The target is a bacterial OmpA-like domain, a fold commonly associated with anchoring proteins to the cell wall. The site is a face formed by two helices and nearby loops, where a hydrophobic patch lies beside charged residues.

Target sequence: MVPARRPRGGVYELEIVDEAGLDLSVEFDADALLAALTKDGRVALYGILFDVDRATRQPGSGEVLDTIASIMSAQPGLRLEVQGHTDSTGTAERNRTLSQERAAAVVSVLQLYGVDASRLEARGFGPDQPIGDNSTENGRQRNRRVELVRLP

The binder is a nanobody, and it starts as: QVQLQESGGGLVQAGGSLRLTCALSERDVSGYIVGWFRQPPGKEREFVASLFLLNGVKHYTDSVKGRFTISRDNAENTLYLQMNSLKTEDTAVYYCAAVDRMISGIGRNAIYWGQGTQVTVSS

Numbering runs sequentially along each chain, not by an antibody scheme. All structures and changes in binding here are computed predictions, not measurements.

At the start, binder I33, F37, F47 and V99 gather around target L112, and binder S50 hydrogen-bonds to that leucine's backbone. In CDR3, I106 lies against target L65, A105, V106 and V109, while D100 and R101 form salt bridges with target R57 and D66, respectively.

The first variant makes the edit F52R in CDR2, and the predicted effect is positive. The phenylalanine has no stable partner, whereas the arginine forms a salt bridge with target D66 and rests against target Y113. A long, positive side chain plausibly suits an acid beside an aromatic ring, though the pose also shifts and binder G105 gains a backbone hydrogen bond to target S61. F52R is carried forward.

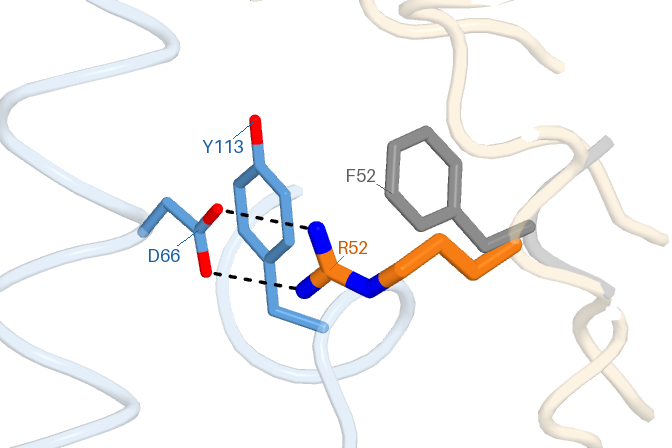
F52R is shown with target D66 and Y113, with the old side chain in gray, the new one in orange and target residues in blue. Here and below, any dashes link polar atoms that lie close in one sampled model; some don't hold up in repeat predictions, and the text doesn't count them.

With S50R+R52F+G107V+A110L, spanning CDR2 and CDR3, the model finds the nanobody far less likely to bind. It cannot place the variant reliably, so the new contacts are unknown. Reverting binder R52 removes its charge, and an arginine at 50 may not fit where serine sits against target L112. Binder G107 and A110, which only graze a target helix, also grow. No single edit can be blamed, and none is kept.

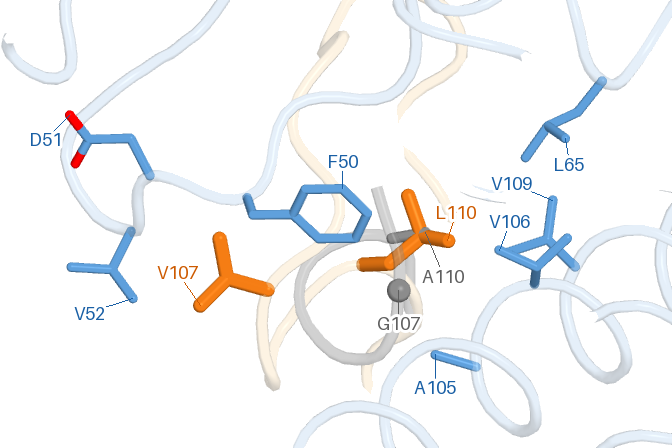
A110L and G107V are shown near target residues including L65, A105, V106 and V109.

R101N, in CDR3, has a negative predicted effect. The arginine pairs with target D66 and makes a backbone-to-backbone hydrogen bond with target E63; the shorter asparagine instead hydrogen-bonds to target Y113. The pose shifts, and binder G105 loses its bond to target S61. The new bond apparently does not make up for loosening the loop from this edge of the site, so R101 stays.

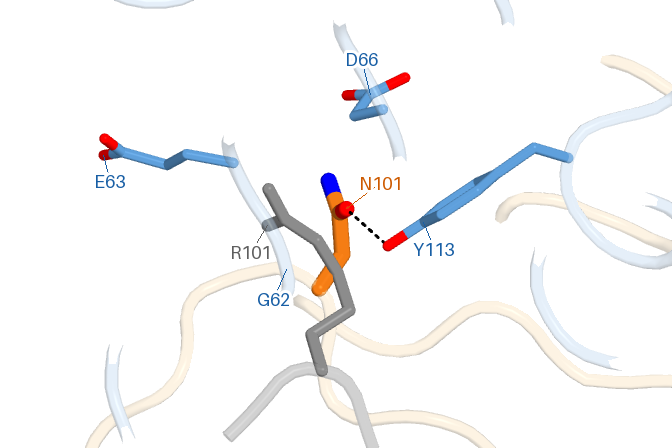
R101N is shown with target G62, E63, D66 and Y113.

The CDR3 pair R101F+R108I is less likely to bind, by the model, than the best design so far. Binder F101 lies across target G62, E63, D66 and Y113, but without the arginine's salt bridge or backbone bond. Binder I108 meets target E101, which R108 only brushes, and the pose moves. Added packing seems not to replace the lost polar contacts, although the edits are not tested separately. Both are dropped.

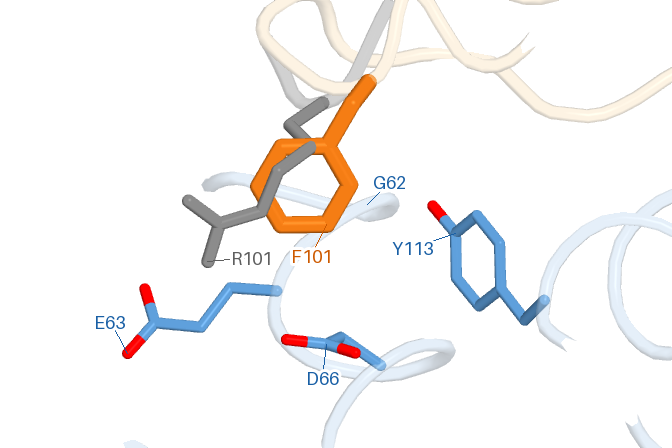
R101F is shown with target G62, E63, D66 and Y113.

For S104T+A110I, also in CDR3, the predicted effect is positive. Both original residues make only glancing contact. Now binder T104 rests on target Q58, and binder I110 reaches target S61, A105, V106 and V109. The larger, branched isoleucine probably fills hydrophobic space that alanine leaves empty, but the gain belongs to the pair. Both join the best design so far.

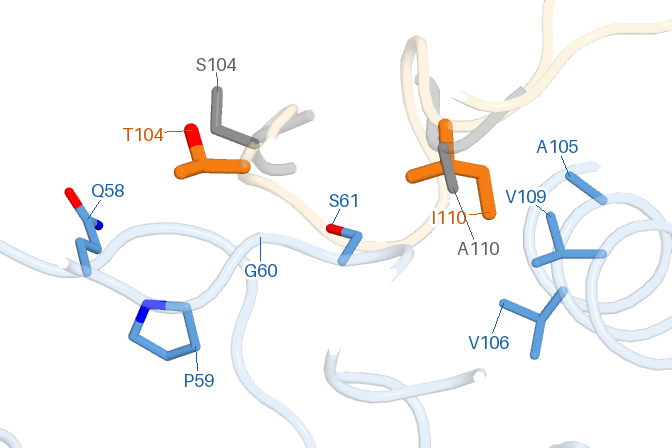
S104T and A110I are shown with target residues including Q58, S61, A105, V106 and V109.

I33V, in CDR1, leaves predicted binding about the same. Valine is a carbon smaller yet still covers target L112 and Y113. Elsewhere, backbone bonds from binder I103 and G105 to target S61 drop out at no evident cost. The edit is not adopted here.

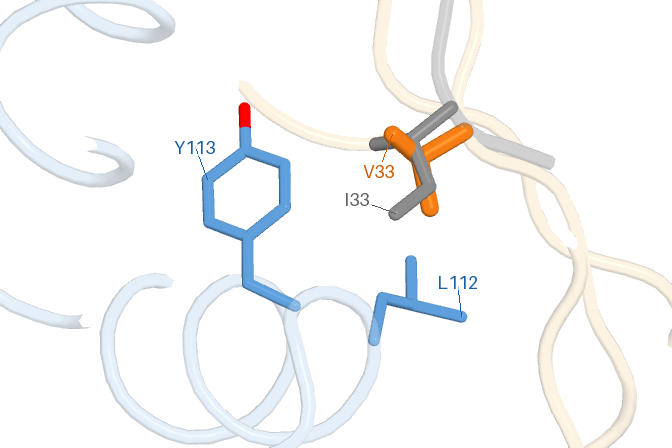
I33V is shown with target L112 and Y113.

Next door, V34I has a neutral predicted effect. Either side chain only skims target L112, so the extra carbon seems to add nothing to the interface. The binder keeps V34.

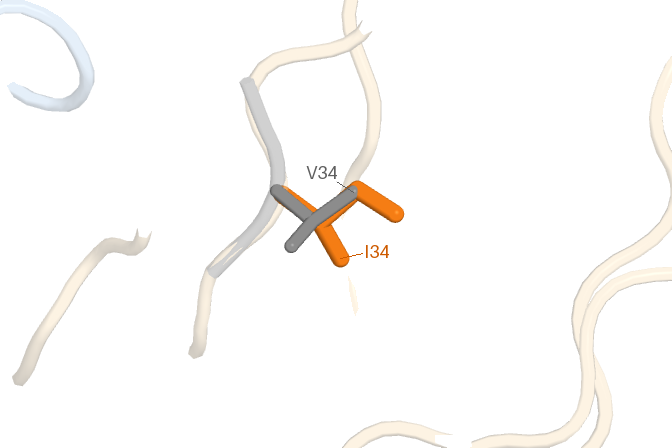
V34I is shown with no target residue close enough to be drawn.

Combined as I33V+V34I, these edits leave the nanobody about as likely to bind, by the model. Binder position 33 still sits on target L112 and Y113, and position 34 remains peripheral. There is no sign of cooperation, and the best design so far stands.

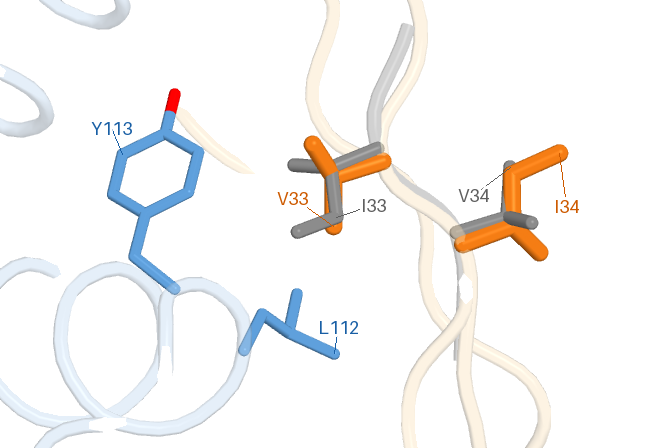
I33V and V34I are shown with target L112 and Y113.

R52Y+T104K alters CDR2 and CDR3, with a negative predicted effect. Tyrosine gives up the arginine's contacts with target D66 and Y113 and finds no lasting replacement. Binder K104 lies against target E63 rather than Q58, without forming a salt bridge. The pose shifts, and backbone bonds from binder I103 and G105 to target S61 are lost. Either edit could be responsible, and neither is retained.

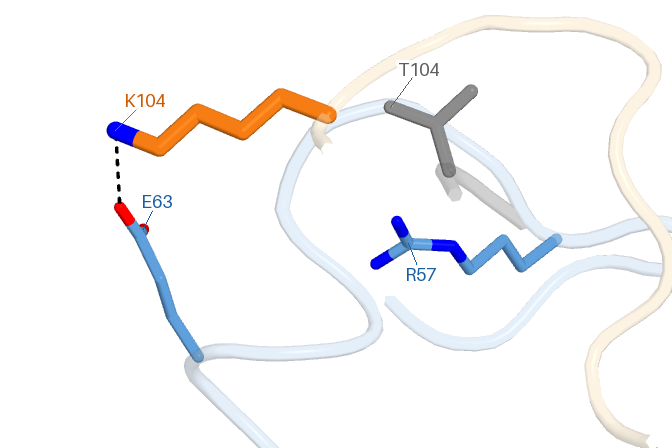
T104K is shown with target R57 and E63, with the old binder laid onto the new pose.

G35K+I103V+G105H+G107P, in CDR1 and CDR3, makes binding far less likely in the model, which settles on no dependable arrangement. Beforehand, binder I103 and G105 hold target S61 through their backbones, while binder G35 and G107 lightly touch target L112 and R102, respectively. Glycine allows tight turns and close approach, so bulky or rigid replacements may distort the binder. The variant is discarded.

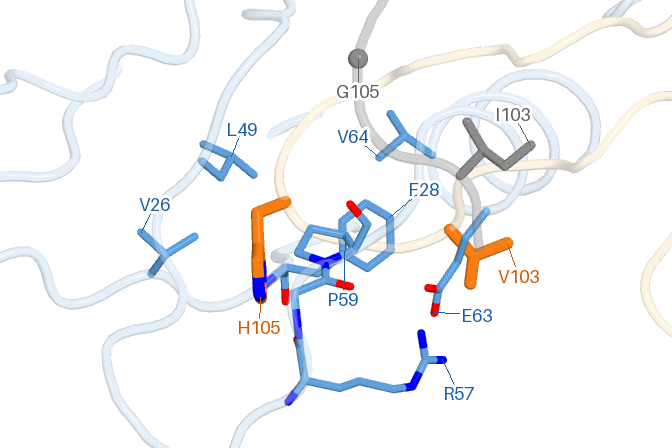
G105H and I103V are shown on the earlier design's pose, near target residues including L49, R57, Q58 and E63.

R52T+R101H+I103S+R108D, across CDR2 and CDR3, produces little predicted change. Binder T52 and D108 have no consistent contacts, and the salt bridges to target D66 are gone. However, binder H101 keeps the backbone bond to target E63 and hydrogen-bonds to target Y113, while binder S103 keeps a backbone bond to target S61. This suggests that charge pairing is replaceable when the loop stays well seated. The edits are not carried forward.

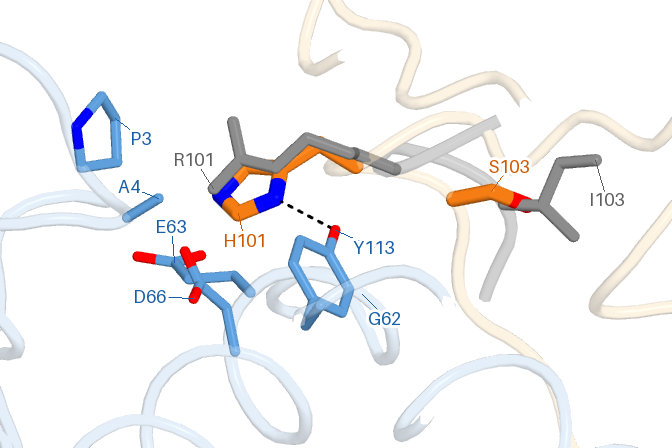
R101H and I103S are shown with target residues including G62, E63, D66 and Y113.

G35S+S50R+I110L+I111V touches all three CDRs, and its predicted effect is strongly negative. No trustworthy complex emerges. In the best design so far, binder G35 and S50 sit by target L112, and binder I110 and I111 cover the helix around target V109. S50R is a suspect, since it has now appeared in two variants that cannot be placed, but so has leucine at 110. All four edits are set aside.

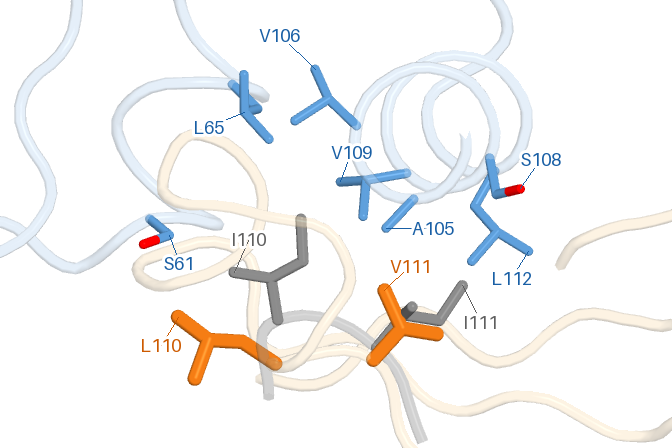
I110L and I111V are shown on the earlier design's pose, near target residues including A105, V106, V109 and L112.

With I33V+R108P+N109D+I111V, in CDR1 and CDR3, the nanobody is more likely to bind, by the model. Binder P108 settles against target L98 and E101, where arginine only grazes target R102. Binder position 109 stays out of contact, and V111 touches the helix more lightly than isoleucine does. Binder V33 keeps its partners, while binder F37 gains target Q111 and binder V99 gains target L112 and Y113. Proline may stiffen the loop, and the smaller valines may let neighbours approach, but neither effect is isolated. All four edits are carried forward.

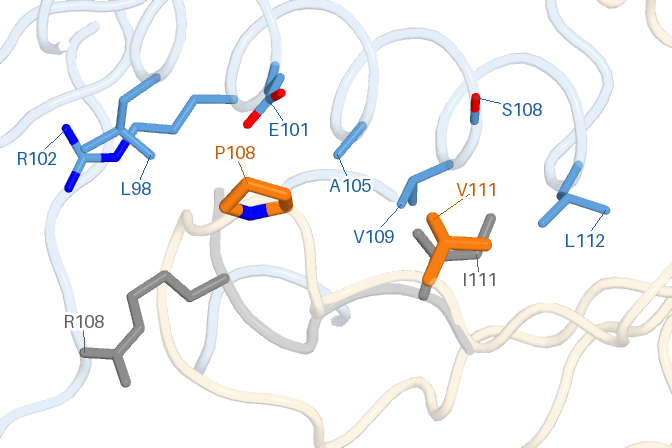
I111V and R108P are shown with target residues including L98, E101, A105, V109 and L112.

The single CDR2 edit S50Y has a large negative predicted effect, leaving no reliable pose to inspect. Serine fits against target L112 and bonds to its backbone; a tyrosine ring probably cannot fit that space. Crowding would also be consistent with both S50R variants. The binder keeps S50.

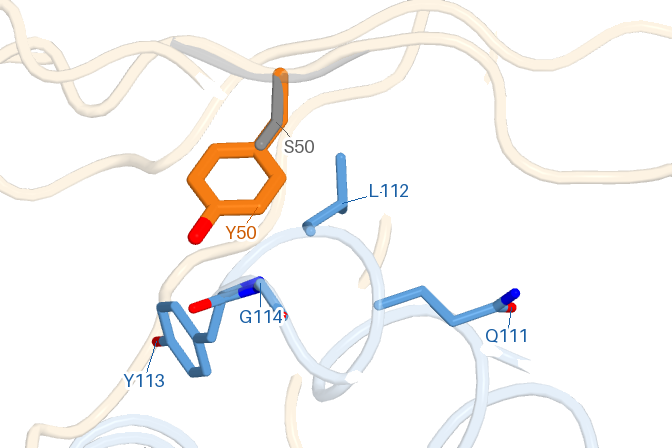
S50Y is shown on the earlier design's pose, with target Q111, L112, Y113 and G114.

H59Y, also in CDR2, makes no appreciable difference to predicted binding. Histidine rests on target G114, and tyrosine extends that contact to target Y113. Either ring seems acceptable at this rim of the site, and H59 stays.

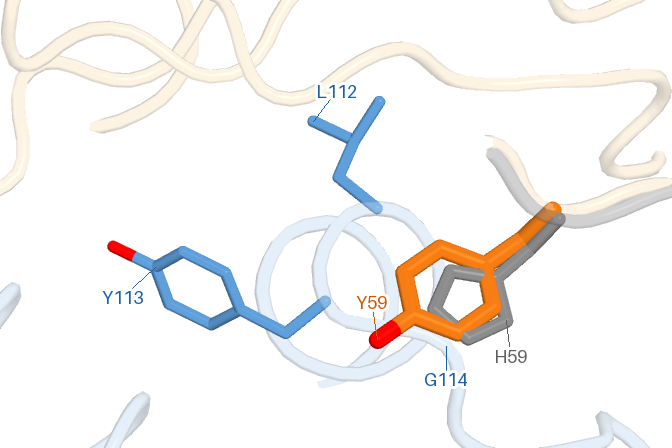
H59Y is shown with target L112, Y113 and G114.

The best design overall carries I33V+F52R+S104T+R108P+N109D+A110I+I111V. By the model, it is far more likely to bind than the starting nanobody, and its interface is predicted with confidence.

Final sequence: QVQLQESGGGLVQAGGSLRLTCALSERDVSGYVVGWFRQPPGKEREFVASLRLLNGVKHYTDSVKGRFTISRDNAENTLYLQMNSLKTEDTAVYYCAAVDRMITGIGPDIVYWGQGTQVTVSS

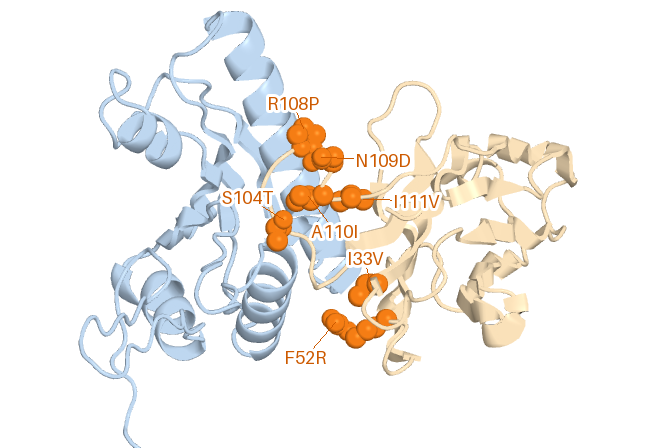
The whole final complex is shown with the target in pale blue, the binder in pale orange and side chains that differ from the start as orange spheres.

For this target, the predictions favor hydrophobic cover over its V109, L112 and Y113, supplied by binder V33, F37, F47 and V99, with a small serine at binder 50 bonding to the target backbone. They favor extending that cover through CDR3, with branched aliphatic side chains at 106 and 110 and proline at 108, although I110 and P108 each arrive alongside other edits.

At the polar edge, the predictions favor a CDR3 backbone that hydrogen-bonds to target S61, G62 and E63 through binder positions 101, 103 and 105. Arginines at binder 52 and 101 complement target D66, though one combination containing T52 and H101 does about as well. They argue against bulk at binder 50 and asparagine at 101 and, less certainly, against aromatic residues at 52, phenylalanine at 101 and replacing the binder's glycines at 35, 105 and 107.